# Shaping a minibinder against a Pelotomaculum HPt domain protein

The target was an HPt domain-containing protein from Pelotomaculum, and the sequence used may represent just one domain of it. Its binding site comprised an N-terminal loop and neighbouring helices, with a hydrophobic centre bordered by polar and charged side chains.

Target sequence: MVEGVNIDFFDVVIEAFLLEMPSRLESLRSALARGDAAAVRAQAQSMKSGGVFIGIGRFAGLCRELEALALTGDTAGAGGLVSEIEAEYARVEQDLWRRLGR

Starting binder, 81 residues in three helices: SALEDLDEETQADVIEMIWRVIVRRFERLARAGDLSPEDLRRRKELFLKELRDYARRLRESGNFSGADIIMEIIERLEALQ

Here is the predicted structure of the unmutated complex.
Amino acid sequence: MVEGVNIDFFDVVIEAFLLEMPSRLESLRSALARGDAAAVRAQAQSMKSGGVFIGIGRFAGLCRELEALALTGDTAGAGGLVSEIEAEYARVEQDLWRRLGR
Amino acid sequence: SALEDLDEETQADVIEMIWRVIVRRFERLARAGDLSPEDLRRRKELFLKELRDYARRLRESGNFSGADIIMEIIERLEALQ
């Protein structure tokens, strides 16, 4: 067996999610700090899509709430929601890496 | 659901994210050294079968954006030699 080679599609999708999410969370925080509602919405939408695709419903639900809040053009209440998203990501990340054998 | 709401640009971003991982994994498999071209082709065919089944399940569950993403990945794989 060749180490590190896995072509099971669900594992590919999980890996793609894990590799992209730290950068998206960083961009989300930066957009929030700037008050850039369009950028917050765009990141929330992308993160929601990733979460739905791999089946992590609570993460996706929080991202949906943030997307909706940002759509109103007002990010003043978004900080708590971003903190919840970060906490939920931290919770699922460990299990997802474990599934991948890492 | 989230994937049925994707615009085309966001859908393309998800496709590229997944495609990069697929390419990397097949390149690693090819470099690992002991597989014949026939073995590599067989693994690609098995992976395509899994993708088609996954797209079908997404479609049956109403996740049409997800199914479209998988169909694009299938098309890219089929276009490779």

The binder initially laid its first helix across target Val12 and Ala16 and formed salt bridges with target Glu15 and Glu20, while all three helices helped cover target Phe9. The structures and effects on binding described here were a prediction model's presumably sensible guesses, and none was measured. Each round made its substitutions in the best design so far.

## Round 1: Ala2→Trp + Arg43→Trp

Binder Ala2, in the opening loop, grazed target Ser49 and Val52, while Arg43 in binder helix 2 had no consistent partner. The variant ranked worse than the start and could not be placed confidently on the target. Either bulky indole may have been hard to accommodate.

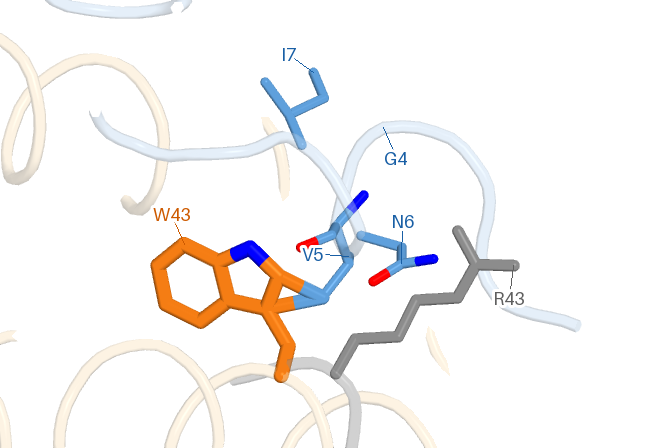
Binder Arg43→Trp near target Gly4, Val5, Asn6 and Ile7, with the old side chain gray, the new one orange and target residues blue. These views use one predicted model apiece and draw its polar contacts as dashes; the text goes by what most predictions agree on, which may be fewer bonds.

## Round 2: Arg20→Tyr + Ala32→Pro

In binder helix 1, Arg20 formed a salt bridge with target Glu20, and Ala32 made no lasting contact. The pair was predicted to weaken binding. No reliable binding mode emerged, leaving two plausible causes: the missing charge, or proline disrupting the helix's backbone hydrogen bonds.

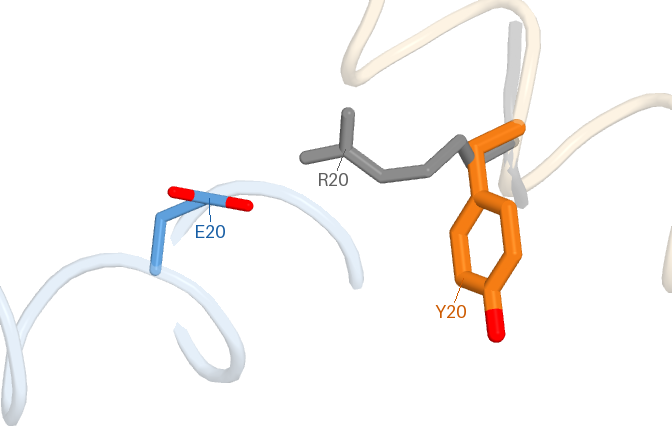
Binder Arg20→Tyr beside target Glu20, with the variant superimposed on the earlier pose.

## Round 3: Arg25→Lys + Gly66→Pro

Arg25 in binder helix 1 lay against target Asp11 and Val12, hydrogen-bonded to the former's backbone and paired with target Glu15. Gly66 in binder helix 3 had no regular partner. This variant ranked far better, and both substitutions were carried forward.

Binder Lys25 kept the salt bridge and rested on target Ile7 and Val12, though near the like charge of target Arg102. Binder Pro66 met target Phe53, which binder Ile18 released, and binder Thr10 gained a hydrogen bond to target Gln45. Proline rings sit well on aromatic faces, which may have helped, but neither substitution was tested alone.

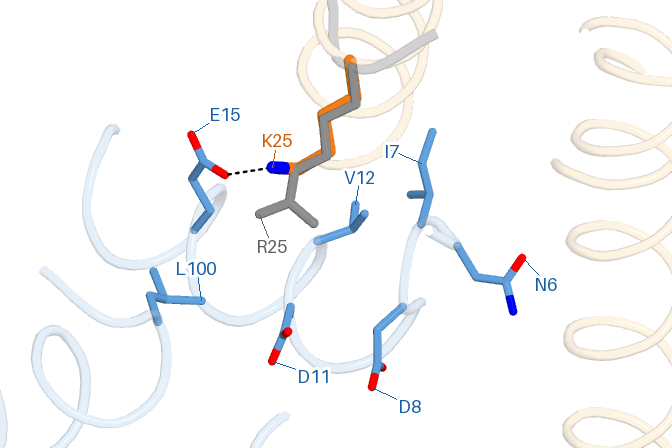
Binder Arg25→Lys among target Ile7, Asp11, Val12 and Glu15.

## Round 4: Arg42→Asp + Tyr54→Phe

Within binder helix 2, Arg42 made no sustained contact and Tyr54 leaned on target Phe9. The result ranked worse than the best design so far. Binder Phe54 preserved that packing, but binder Glu4 lost a salt bridge to target Lys48, and binder Arg43 a hydrogen bond to the target Val5 backbone. The charge reversal may have disturbed its neighbour.

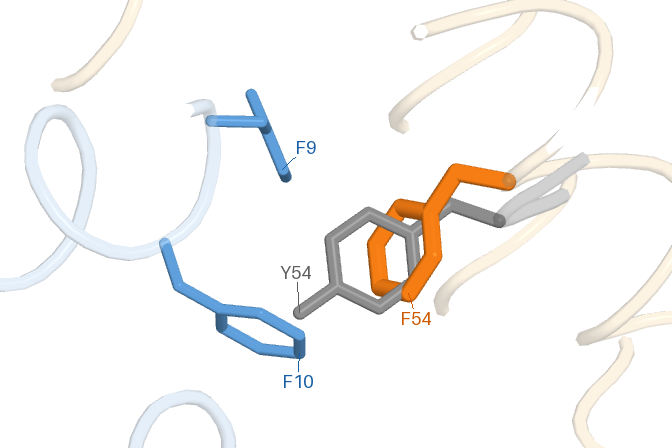
Binder Tyr54→Phe beside target Phe9 and Phe10.

## Round 5: Leu3→Trp + Leu46→Arg

Leu3 in the binder's opening loop covered target Val52 and Phe53, while Leu46 in binder helix 2 brushed target Asn6. Predicted binding weakened. Binder Arg46 hydrogen-bonded to that asparagine, but binder Trp3 found no stable contact and binder Glu4 lost a salt bridge to target Arg64. Looser contact around the binder's N-terminus probably outweighed the gain.

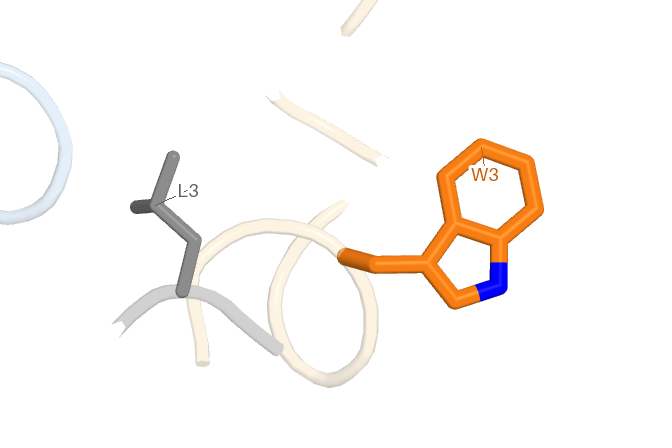
Binder Leu3→Trp, with the old binder superimposed on the new pose and no target residue near enough to draw.

## Round 6: Ile18→Val + Arg43→Ile

Ile18 in binder helix 1 sat against target Phe9 and Val13, and binder Arg43 hydrogen-bonded to the backbone of target Val5. The variant ranked far worse, and its placement was uncertain. Valine offers less hydrophobic surface and an isoleucine side chain cannot hydrogen-bond, so two anchors may have been compromised at once.

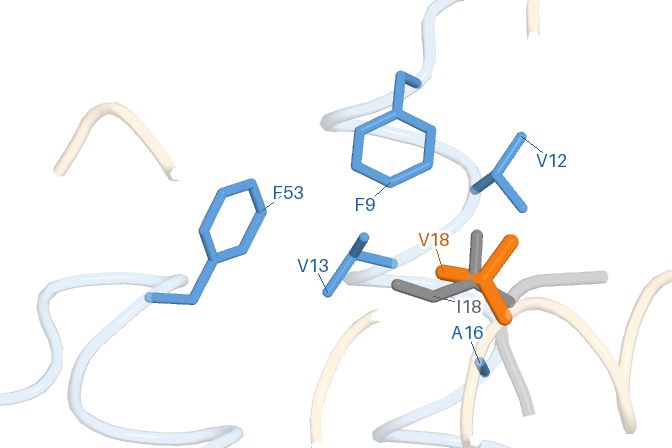
Binder Ile18→Val among target Phe9, Val12, Val13, Ala16 and Phe53.

## Round 7: Phe26→Leu + Leu51→Glu

Phe26 in binder helix 1 contacted target Ile7, and Leu51 in binder helix 2 contacted target Phe9. These substitutions were predicted to weaken binding greatly. There was no trustworthy complex to inspect, but burying a carboxylate against a phenyl ring is costly and seemed the likelier problem.

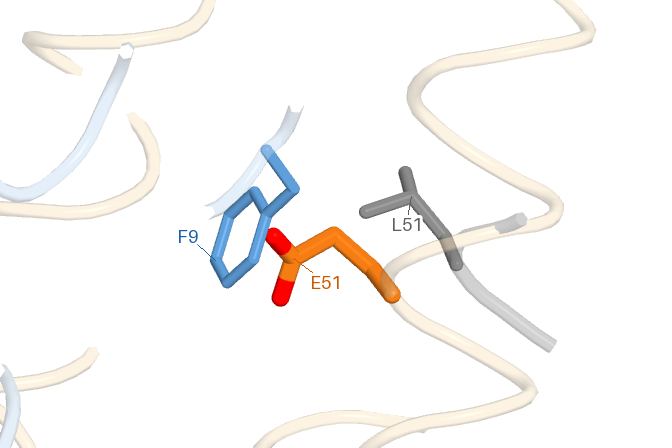
Binder Leu51→Glu beside target Phe9, with the variant superimposed on the earlier pose.

## Round 8: Thr10→Glu + Leu51→Met

Thr10 in binder helix 1 touched and hydrogen-bonded to target Gln45, while binder Leu51 rested on target Phe9. The pair ranked far better and became the best design so far.

Binder Glu10 lay along target Gln45 and Ser49 and formed a salt bridge with target Lys48, despite nearby target Glu67. Binder Met51 kept target Phe9 covered. Binder Val14 gained target Ser49 and Phe53, and binder Leu6 took over target Val52 as binder Leu3 withdrew. The new ion pair plausibly secured this end of the helix, although flexible methionine may also have improved the fit.

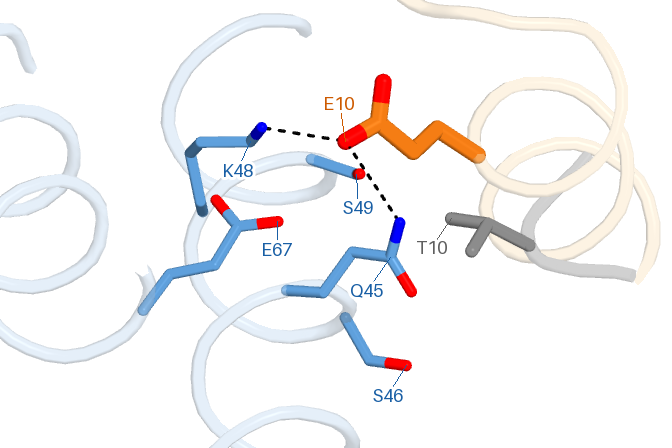
Binder Thr10→Glu among target Gln45, Lys48, Ser49 and Glu67.

## Round 9: Phe47→Leu + Tyr54→Phe

Phe47 in binder helix 2 spanned target Ile7, Phe9 and Val12, and binder Tyr54 also met target Phe9. The ranking stayed about the same, so neither substitution was kept. Binder Leu47 no longer reached target Val12, but binder Ile22 picked it up, perhaps compensating. Binder Phe54 retained its contact, suggesting that the hydroxyl was dispensable here.

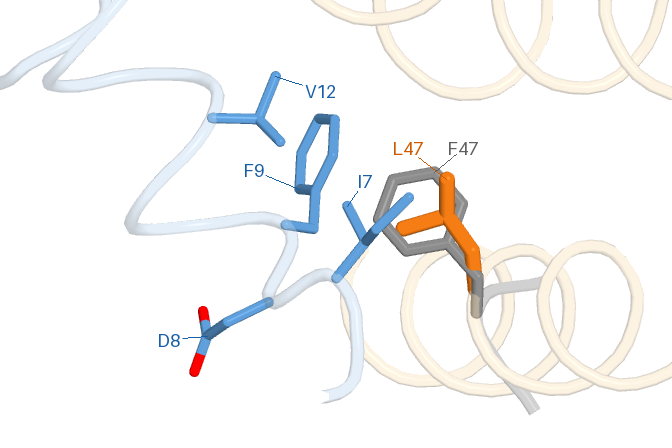
Binder Phe47→Leu beside target Ile7, Phe9 and Val12.

## Round 10: Glu10→Phe + Phe47→Met

Binder Glu10 paired with target Lys48, while binder Phe47 covered target Ile7, Phe9 and Val12. This combination ranked far worse. Binder Phe10 lay on target Ser46 and Ser49 without a salt bridge, binder Met47 held only target Ile7, and binder Ile70 left target Phe53. Both charge pairing and hydrophobic coverage suffered, and either could explain the drop.

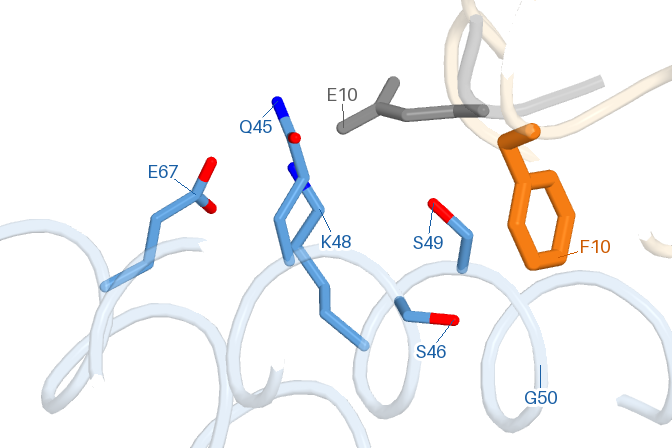
Binder Glu10→Phe near target Gln45, Ser46, Lys48 and Ser49.

## Round 11: Glu10→Thr + Met51→Trp

The outgoing binder glutamate engaged target Gln45, Lys48 and Ser49, and the methionine touched target Phe9. Much weaker binding was predicted. The binder shifted, with its Thr10 touching only target Ser49. Binder Trp51 reached target Phe9, Val12 and the Ile7 backbone, but binder Phe47 lost target Phe9. The large ring may have displaced the binder, compounding the missing salt bridge.

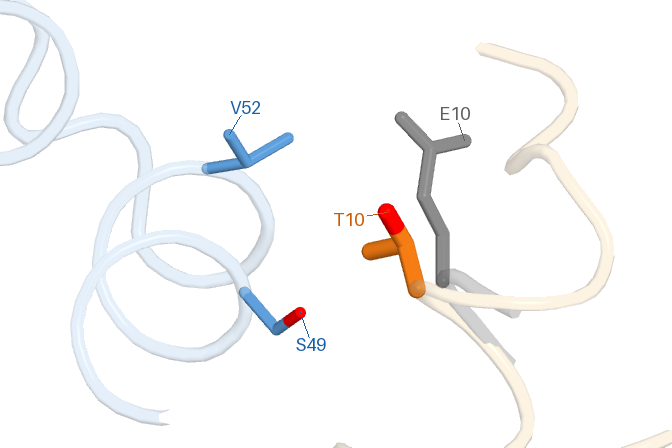
Binder Glu10→Thr near target Ser49 and Val52, with the old binder superimposed on the new pose.

## Round 12: Leu3→Gly + Arg20→Tyr

By now binder Leu3 only skimmed target Val52 and Gly55, while binder Arg20 still paired with target Glu20. Predicted binding was essentially unchanged, and the variant was set aside. Neither new residue held a contact, so that salt bridge appeared expendable. This cast suspicion on the proline in round 2, although the background had since changed.

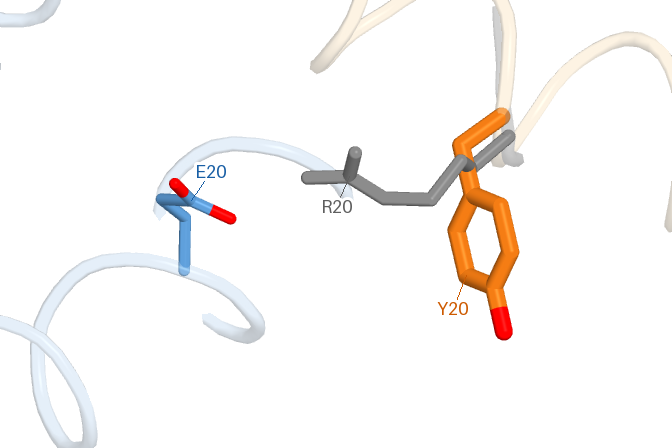
Binder Arg20→Tyr beside target Glu20.

## Round 13: Asp7→Glu + Glu10→Asn

Asp7 in the binder's opening loop made glancing contact with target Gln45, and binder Glu10 bridged to target Lys48. The design ranked far worse. Binder Glu7 remained marginal, while the shorter, neutral Asn10 touched only target Gln45. With little else altered, this was the clearest suggestion that the glutamate's charge and reach mattered.

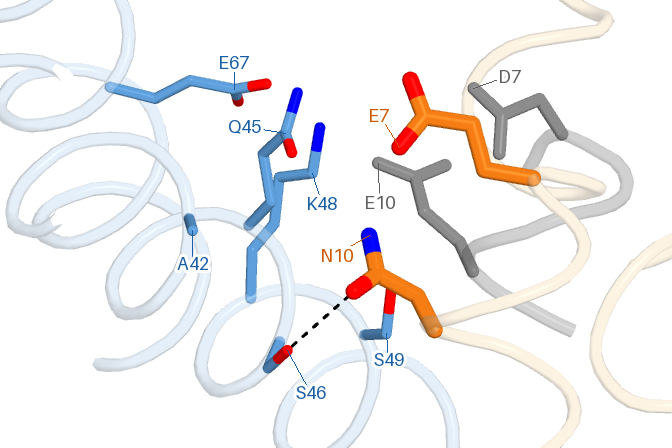
Binder Asp7→Glu + Glu10→Asn near target Gln45, Lys48, Ser49 and Glu67.

## Round 14: Glu50→Gln + Pro66→Ser

Glu50 in binder helix 2 touched target Phe9 and hydrogen-bonded to its backbone, but also lay against the negatively charged target Asp8. Binder Pro66 rested on target Phe53. The pair was predicted to strengthen binding, and both substitutions were retained.

Binder Gln50 hydrogen-bonded to the backbones of target Ile7 and Phe9, binder Arg43 reached that of target Gly4, and binder Ser66 still touched target Phe53. An amide removes the repulsion and can both donate and accept hydrogen bonds. That seemed the likeliest explanation, though the serine may have contributed.

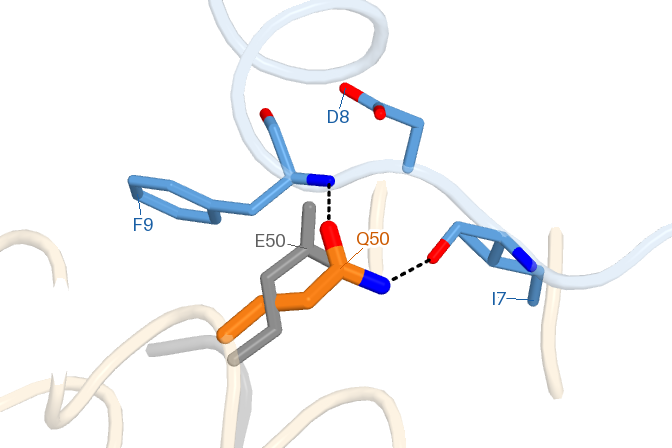
Binder Glu50→Gln beside target Ile7, Asp8 and Phe9.

## Round 15: Asp13→Glu + Val14→Ile

In binder helix 1, Asp13 hydrogen-bonded to target Ser46, and Val14 sat on target Ser49 and Phe53. The variant ranked about level and was not adopted. Both larger residues kept the same partners, so the extra carbons apparently added little.

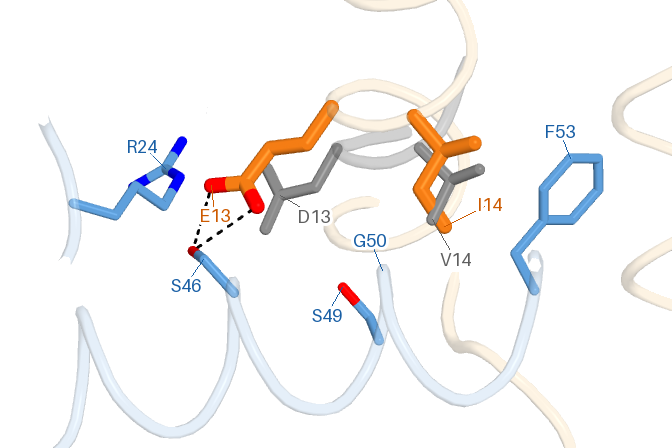
Binder Asp13→Glu + Val14→Ile near target Arg24, Ser46, Ser49 and Phe53.

## Round 16: Asp13→Ser + Ala32→Ser

Binder Asp13 was bonded to target Ser46, whereas binder Ala32 had no regular partner. The ranking hardly moved, leaving the best design so far in place. Binder Ser13 only grazed target Arg24 and Ser46, while binder Glu10 gained a hydrogen bond to target Gln45. The aspartate's hydrogen bond was presumably minor or compensated for.

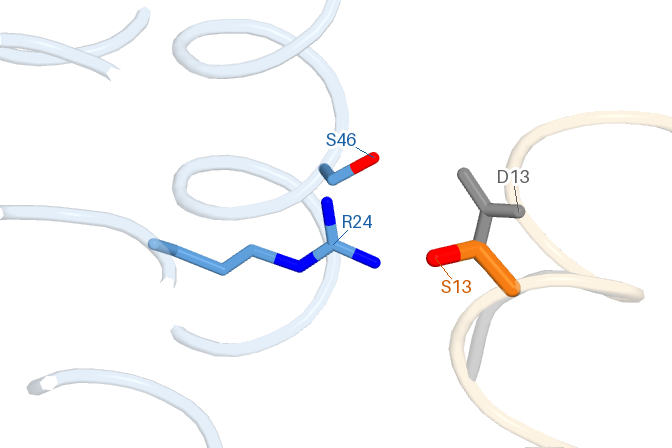
Binder Asp13→Ser beside target Arg24 and Ser46.

## Round 17: Arg20→Lys + Arg43→Lys

Binder Arg20 paired with target Glu20, and binder Arg43 held the backbone of target Gly4. No appreciable change in binding was predicted, and the arginines stayed. Binder Lys20 scarcely reached its partner, again suggesting an optional salt bridge. Binder Lys43 hydrogen-bonded to target Asn6 and the target Val5 backbone, so another long donor seemed to serve equally well.

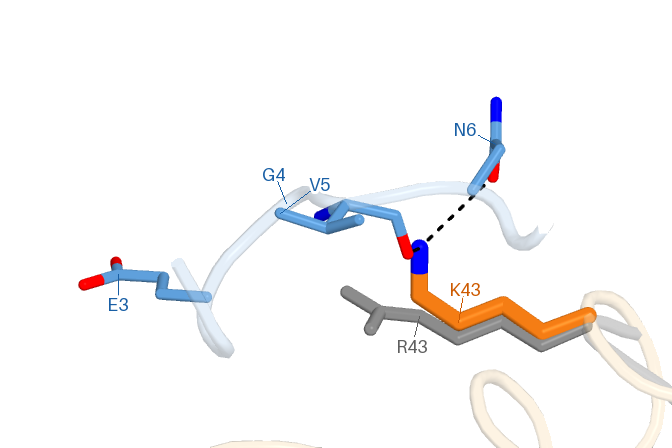
Binder Arg43→Lys beside target Glu3, Gly4, Val5 and Asn6.

## Round 18: Arg28→His + Ile70→Met

Arg28 in binder helix 1 lacked a persistent contact, while Ile70 in binder helix 3 touched both target Phe9 and Phe53. This variant ranked about the same and was not carried forward. Binder His28 remained unengaged and binder Met70 reached both rings, suggesting some latitude in the shape of this hydrophobic side chain.

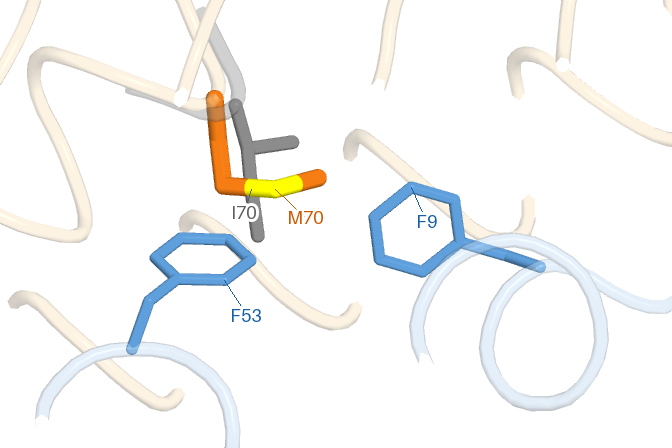
Binder Ile70→Met beside target Phe9 and Phe53.

## The resulting design

The overall best came from round 14 and ranked far better than the start. It carried Thr10→Glu + Arg25→Lys + Glu50→Gln + Leu51→Met + Gly66→Ser, and its interface was predicted with confidence.

Final binder sequence: SALEDLDEEEQADVIEMIWRVIVRKFERLARAGDLSPEDLRRRKELFLKQMRDYARRLRESGNFSSADIIMEIIERLEALQ

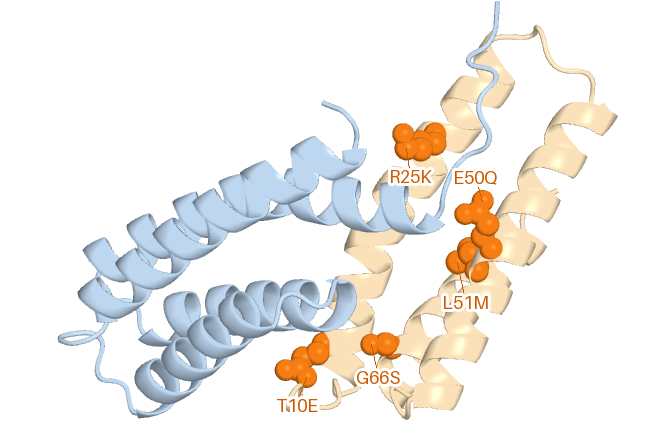
The whole final complex, with the target pale blue, the binder pale orange and side chains that differ from the start as orange spheres.

## What this target wants from a binder

The predictions favored a hydrophobic centre. Binder Phe47, Met51, Tyr54 and Ile70 surrounded target Phe9, while binder Val14, Ile18, Ser66, Ile69 and Ile70 covered target Phe53. Binder Phe26 and Leu29 met target Ile7, and binder Met17 and Val21 lay over target Ala16. Conservative hydrophobic replacements could be accommodated at binder positions 14, 47, 54 and 70.

Around that centre, the predictions favored glutamate at binder position 10, facing target Lys48: every variant that removed it ranked far worse, though each carried a second substitution. They also favored designs with a neutral amide at binder position 50, beside target Asp8, and a long, positive hydrogen-bond donor at 43 for the target's loop. Binder Arg24 and Lys25 complemented target Glu15, whereas binder positions 13 and 20 appeared more forgiving.

With the caveat that all substitutions came in pairs, the predictions argued against charge or great bulk at binder position 51, a smaller side chain at 18, hydrophobic residues at 43, proline at 32 and tryptophan in the binder's opening loop.